The target is a YchJ family protein from Actinomycetes: MAPTAERLMRSRFTAFARNDIDHLLRSWHPSTRPALLEPYAGLRWYRLDILRTERGGPFDRDGVVEFRAFHKGDRVGEQHEVSSFVREDGAWFYVAAF

The starting binder is a nanobody, numbered sequentially: EVQLVESGGGLVQPGGSLRLSCAASGFTISSYTMAWFRQAPGKEREFVAESEWGKSTEYGASVVGRFTMSRDDSKNTVYLQMNSLRAEDTAVYYCAATNSGFGLRGLYYWGQGTLVTVSS

Structure prediction before any mutation:
């Protein structure tokens, strides 16, 4: 699937933009995966800027991605996050935000 | 188990006021972004207000200046004070909670809703 933490973050951004809950849950590490979340579709995510990464390469076991994501819709704004990822059994998973 | 329970809805005349409450359990509201949304019949759910610790409360354009969101951490409860109510404010009002650990804004725990009817 995603070969790097950054590629996973980009795929998750697309999933948020499309309300693709199944992809979000499958790419969520089980230790931090929430239950019973429902989407709100009034925010339109349209831009993702990757600011930096730490590790997260194809042979790393963990990674960090810092990004800014931009939305419009009922509100205009951005979200600045530092997110952690782990690779298990050849797949990358989202763990948490700092 | 996470629960959000709204109360305080009812029938009110145009120009009137109403205060909604949302009691949270299963988490501490101080570590969550709390929000109010509403849904009128036949319409999509609409953003009303959002309160995140350490930030100014954000309001939807249609309610800014008339609605005030507040929180009481000791009661694990958030409120929505609705003033100068209009017929267009008629909707089911939902309390919602999200956290930065849920990734991008857009995934929430939701309450069951409380109905507000503004009518003569």
């Amino acid at each position: 699937m995603a070969p790097t933490a950054e590629r996973l973050m980009r795929s998750r951004f697309t999933a948020f933009a499309r309300n693709d809950i199944d992809h979000l849950l499958r790419s969520w590490h089980p230790s931090t995966r929430p239950a019973l979340l429902e989407p709100y579709a009034g925010l339109r995510w349209y831009r993702l800027d990757i600011l930096r990464t730490e590790r997260g390469g194809p042979f790393d076991r963990d990674g960090v991605v810092e990004f800014r994501a931009f939305h419009k819709g009922d509100r205009v704004g951005e979200q600045h996050e530092v997110s952690s990822f782990v690779r298990e059994d050849g797949a990358w998973f989202y763990v948490a935000a700092f | 188990e996470v629960q959000l329970v709204e109360s305080g809805g009812g029938l009110v005349q145009p120009g009137g006021s109403l205060r909604l409450s949302c009691a949270a359990s299963g988490f501490t509201i101080s570590s969550y972004t709390m929000a109010w949304f509403r849904q009128a019949p036949g319409k999509e759910r609409e953003f009303v207000a959002e309160s995140e610790w350490g930030k100014s409360t954000e309001y939807g354009a249609s309610v800014v200046g008339r609605f005030t969101m507040s929180r009481d951490d000791s009661k694990n409860t958030v409120y929505l004070q609705m003033n100068s109510l209009r017929a267009e404010d008629t909707a089911v009002y939902y309390c919602a909670a999200t956290n930065s650990g849920f990734g991008l804004r857009g995934l929430y725990y939701w309450g069951q809703g409380t109905l507000v009817t503004v009518s003569s």

The site combines target helices (F13, F16, L24), strands (W45, F67, Q79, Y94) and loops (P34 to Y40, R75). The binder meets it with CDR3, helped by CDR2 and the framework. All structures and binding outcomes here are computed, not measured.

Q: In the binder's CDR3, R105 touches target L43, W45 and Q79, and L107 touches F16, L24, W28, L37 and P39. Is R105K+L107F predicted to bind more tightly or more loosely?

A: More loosely. K105 loses target L43 and a hydrogen bond to W45, while F107 gains I21 and E38 but loses W28. Binder F102 and Y109 also lose contacts, suggesting a disturbed loop.

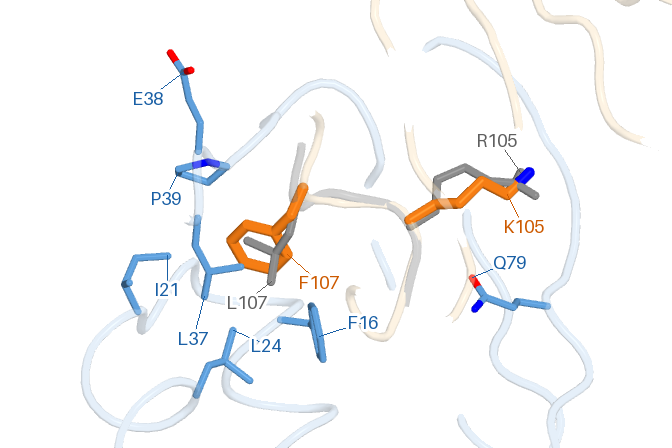
R105K+L107F near target F16, L24 and Q79, with old side chains gray, new ones orange and target residues blue. These views use one predicted model apiece and draw its polar contacts as dashes; the description keeps to bonds found in a majority of the models.

Q: Binder G103 hydrogen-bonds through its backbone to target Q79. Does G103Y reduce the predicted hold?

A: Yes, it does. Tyrosine keeps that bond and reaches target M9, R12, F16, W28 and Y94, so the contacts do not explain the loss. Perhaps the loop needs glycine's flexibility.

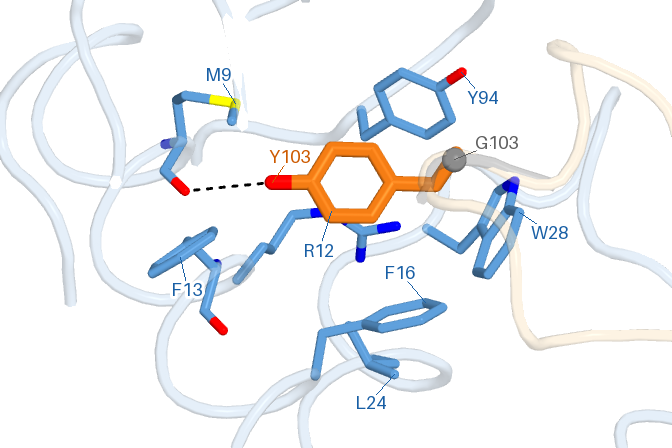
G103Y among target M9, R12, F16 and Y94.

Q: Binder L104 nestles among target F13, F16, W45, F67 and A69, and Y109 touches L37. Is L104E+Y109M likely to strengthen binding?

A: No, predicted binding is far weaker, and the complex cannot be modelled reliably. Burying a charge in that oily pocket is the likely cost, though Y109M may contribute.

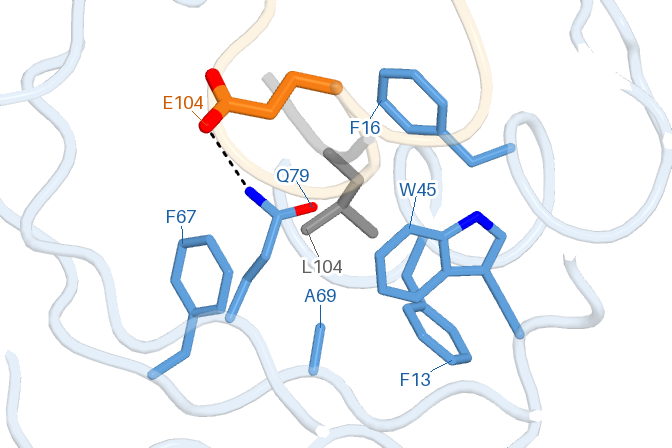
L104E with target F13, F16, W45 and F67.

Q: Binder F102 rests against target P34 and L37. Does F102W hurt predicted binding?

A: No, it helps, and this becomes the best design so far. The larger ring also reaches target W28, probably covering more nonpolar surface, and binder G103 gains a backbone hydrogen bond to target Y94.

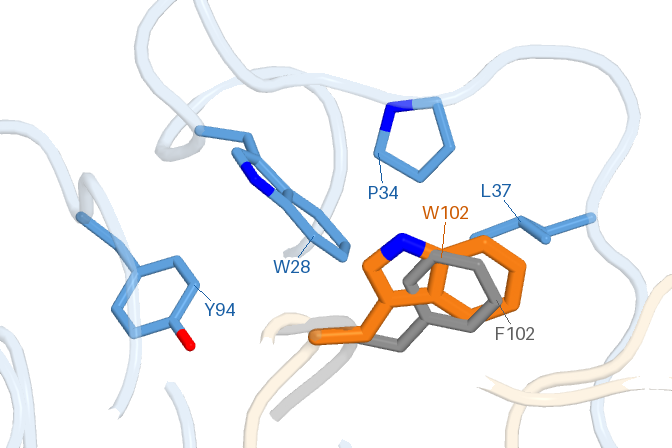
F102W beside target W28, P34 and L37.

Q: Binder S100 grazes target A97, and G101 makes backbone hydrogen bonds to Y94 and A97. Any predicted penalty from S100P+G101R?

A: None; it's a bonus, and both are kept. R101 preserves those bonds and lies against target A96 and F98, while P100 only brushes E81 and A97. Added contact or proline's rigidity could be responsible.

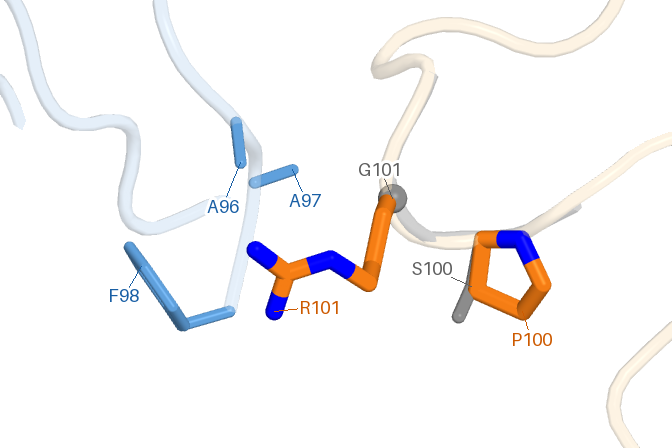
S100P+G101R near target A96, A97 and F98.

Q: Neither W53 in the binder's CDR2 nor T98 in its CDR3 makes lasting target contact. Is W53V+T98S modelled as tighter or looser than the best design so far?

A: Tighter, so both carry forward. The new residues also stay clear, but binder R105 gains a hydrogen bond to target H71 and side-chain contact with Q79. The effect is presumably indirect.

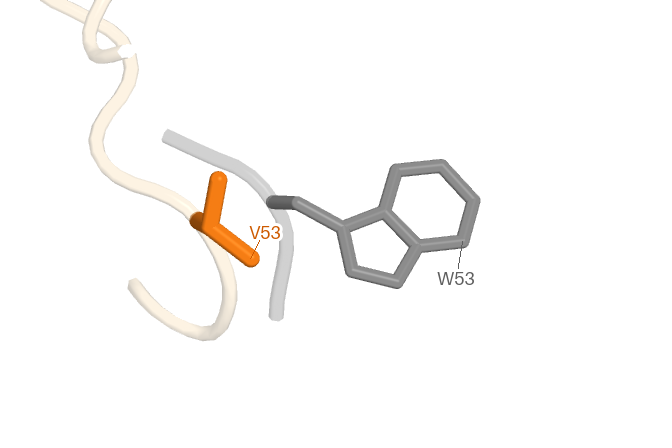
W53V, with no target residue close enough to draw.

Q: Binder L104 occupies its aromatic pocket, now also touching target Q79, and L107 lies between target F16, L24, W28, L37 and P39. Does L104I+L107F loosen the predicted grip?

A: Yes. F107 adds target I21, but I104 loses F13 and Q79, and the binder's framework loses backbone hydrogen bonds to target Y40 and D74. The new shapes may seat the binder less well.

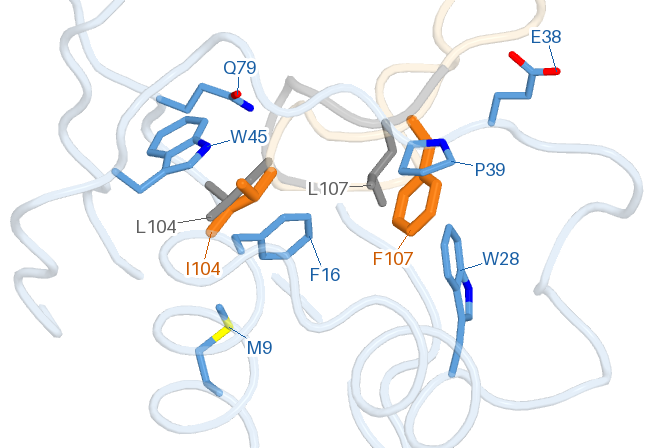
L104I+L107F with target F16, W28, W45 and Q79.

Q: Next to L107 in its nonpolar patch, binder Y108 pairs backbones with target E38 and leans on Y40. Should we expect L107Y+Y108H to strengthen binding?

A: No, the prediction is much weaker, with no dependable placement of the binder. Crowding at 107 or poorer cover for target Y40 might be the cause.

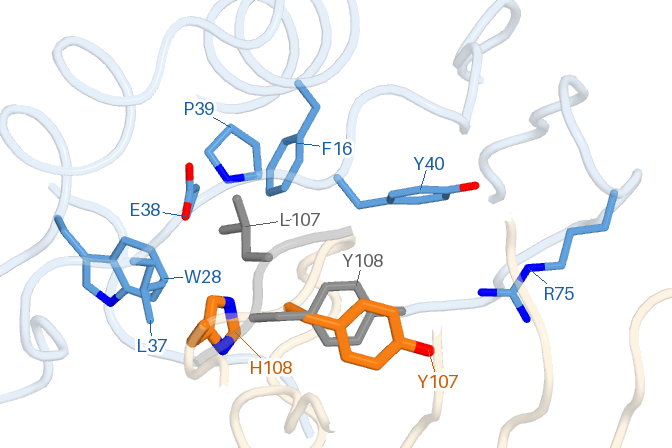
L107Y+Y108H laid onto the earlier pose, near target W28, E38 and Y40.

Q: Binder G103 makes backbone hydrogen bonds to target Q79 and Y94, while R105 touches W45 and Q79 and bonds to H71. Does G103H+R105Y hurt in the model?

A: Yes, badly. H103 adds contacts, including a hydrogen bond to target R12, but Y105 loses the H71 bond. Binder R101 and L104 lose target F98 and Q79, respectively. Bulk at 103 may again strain the loop, though either substitution could be responsible.

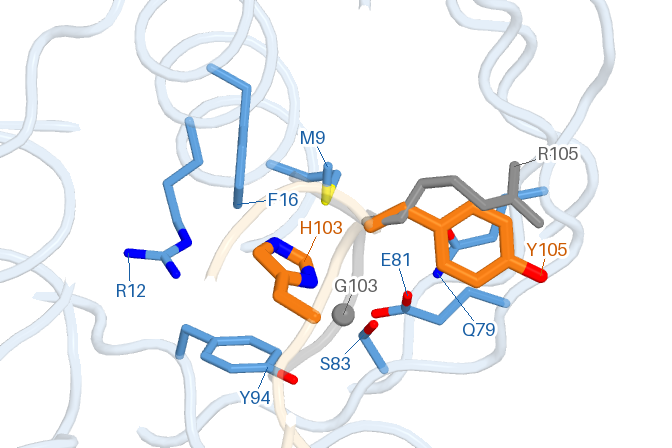
G103H+R105Y near target R12, F16, Q79 and Y94.

Q: Binder L107 and Y109 both touch target L37. Is there a computed penalty for L107F+Y109F?

A: Yes, a large one. The binder shifts, leaving F107 without lasting contact and F109 against target T32. Binder G103 and W110 lose hydrogen bonds to target Y94 and E38. The pair seems incompatible with the earlier seating.

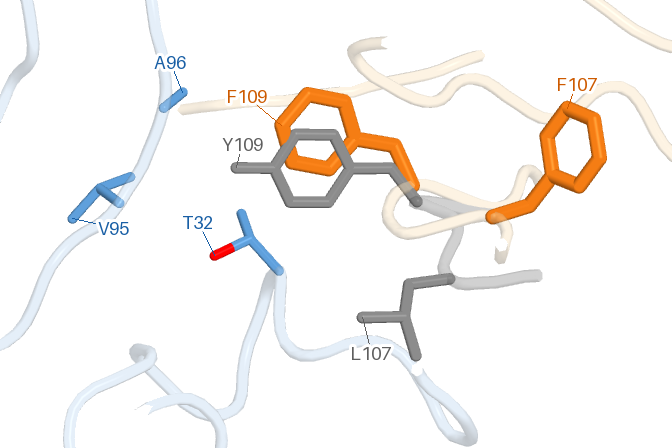
L107F+Y109F, with the old binder laid onto the new pose, near target T32, V95 and A96.

Q: Binder L104 touches target F13, F16, W45, F67, A69 and Q79. Is L104I alone predicted to be tighter or looser?

A: Looser. Isoleucine keeps the nonpolar partners but loses Q79. It is the same size as leucine and branches nearer the backbone, so shape probably matters here.

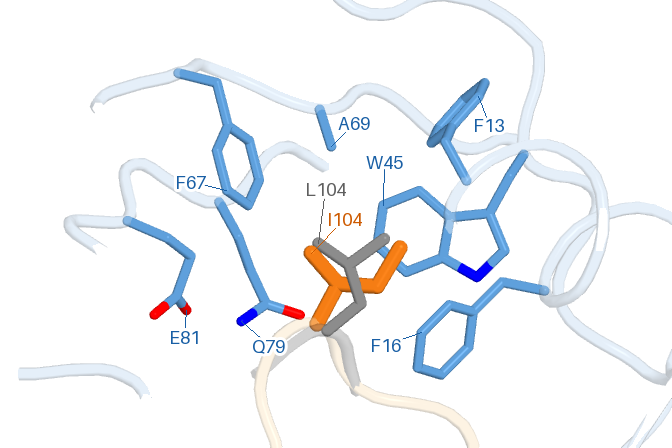
L104I among target F13, F16, W45 and Q79.

Q: Binder L107 reaches across its patch from target W28 to P39. Does L107Y alone reduce the modelled hold?

A: Yes, the hold is reduced. Tyrosine gains target I21, E38 and a hydrogen bond to N19, but loses W28. Binder R105, Y109 and W110 also lose contacts, suggesting that the ring displaces its neighbours.

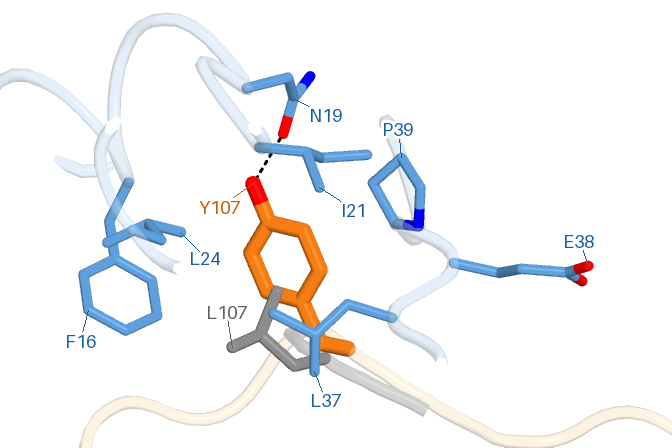
L107Y with target F16, N19, I21 and L37.

Q: Binder L107 and Y108 lie along target L37 to Y40. Is L107F+Y108N likely to improve binding?

A: No, it is predicted to be far weaker, and no trustworthy complex emerges. Asparagine offers target Y40 no ring, which may compound a poor fit at 107.

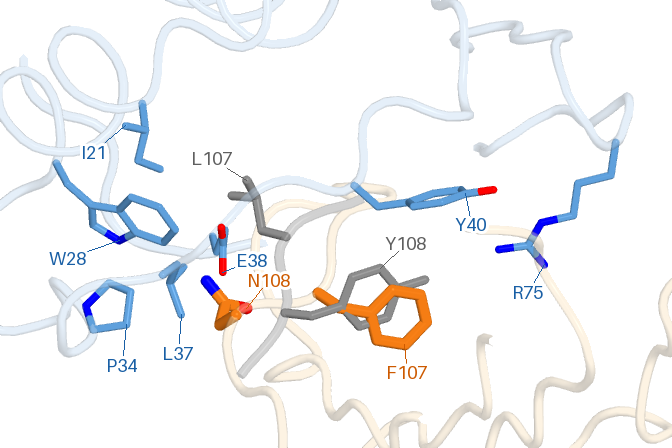
L107F+Y108N laid onto the earlier pose, near target L37, E38 and Y40.

Q: Binder G106 makes a backbone hydrogen bond with target Y40. Does G106A harm predicted binding?

A: Yes. Alanine keeps the bond and touches target F16, but binder framework residues R45 and F47 lose backbone bonds to target Y40, and F47 also loses one to D74. Even a methyl group seems to disturb the fit.

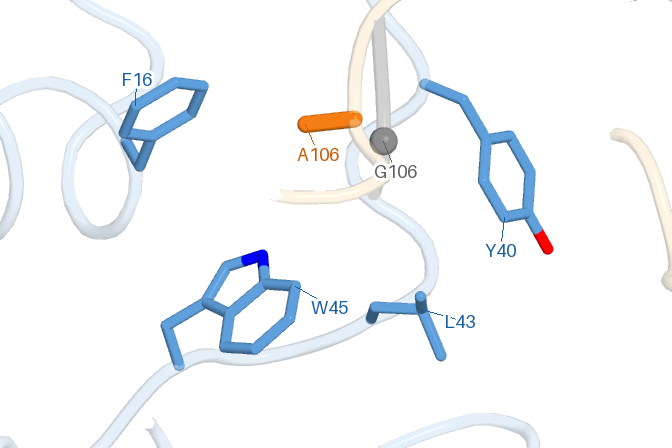
G106A near target F16, Y40, L43 and W45.

Q: Binder R101 touches target Y94, A97 and F98, and W102 touches W28, P34 and L37. Any predicted cost from R101G+W102F?

A: Yes, a penalty. Restoring the starting residues gives up target A97, F98 and W28. This fits the earlier gains, without isolating the contribution of R101.

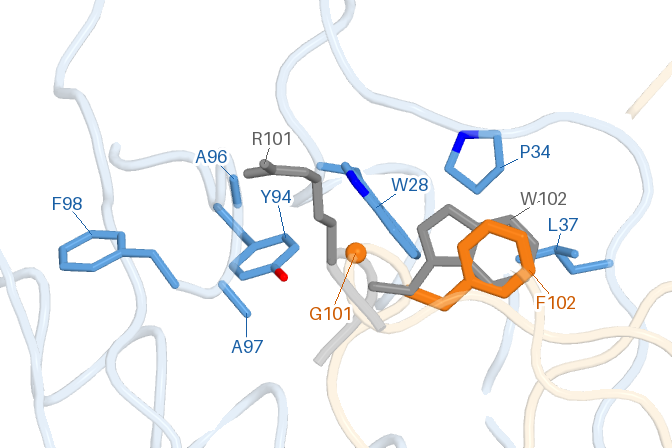
R101G+W102F beside target W28, P34, A97 and F98.

Q: In the binder, CDR2's E58 forms a salt bridge with target R75, and L104 fills the aromatic pocket. Is E58D+L104M computed to be tighter or looser?

A: Far looser, with no reliable binding geometry. The shorter aspartate may miss R75, or flexible methionine may fit the pocket poorly.

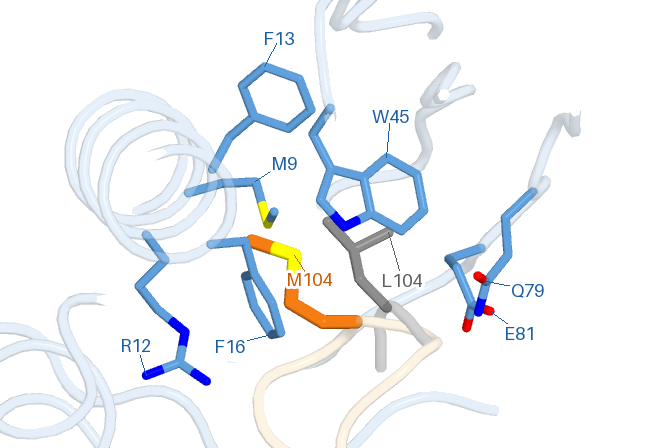
L104M laid onto the earlier pose, among target F13, F16 and W45.

The best design overall carries W53V+T98S+S100P+G101R+F102W and is predicted to bind far better than the start, with a confidently modelled interface: EVQLVESGGGLVQPGGSLRLSCAASGFTISSYTMAWFRQAPGKEREFVAESEVGKSTEYGASVVGRFTMSRDDSKNTVYLQMNSLRAEDTAVYYCAASNPRWGLRGLYYWGQGTLVTVSS

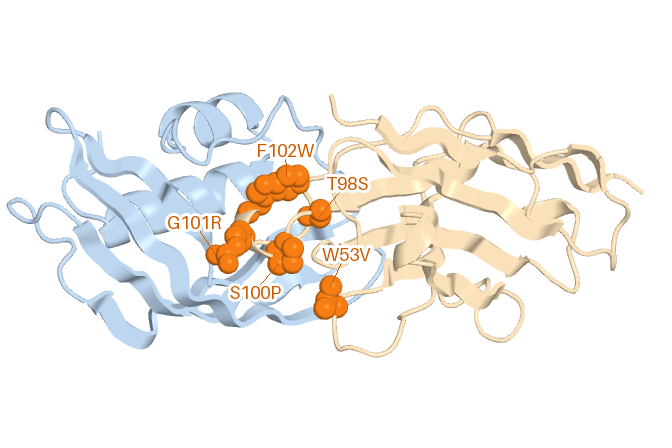
The final complex, with the target pale blue, the binder pale orange and side chains that differ from the start as orange spheres.

The predictions favor a closely fitted CDR3: leucine at 104 in the pocket of target F13, F16, W45 and F67, leucine at 107 against L24, W28 and L37, and tryptophan at 102 reaching W28. They favor glycine at 103 and 106, whose backbones bond to the target.

Less certainly, since these positions change only alongside others, they favor proline at 100, arginine at 101 and 105, tyrosine at 108 and 109, and the smaller V53 and S98. The best model also keeps binder E50 and E58 paired with target R75, and the framework around target Y40.

They argue against aromatic rings at 103 or 107, isoleucine at 104 and probably any charge there. Extra contacts alone are a poor guide, since several variants gain them and are still predicted to bind more weakly.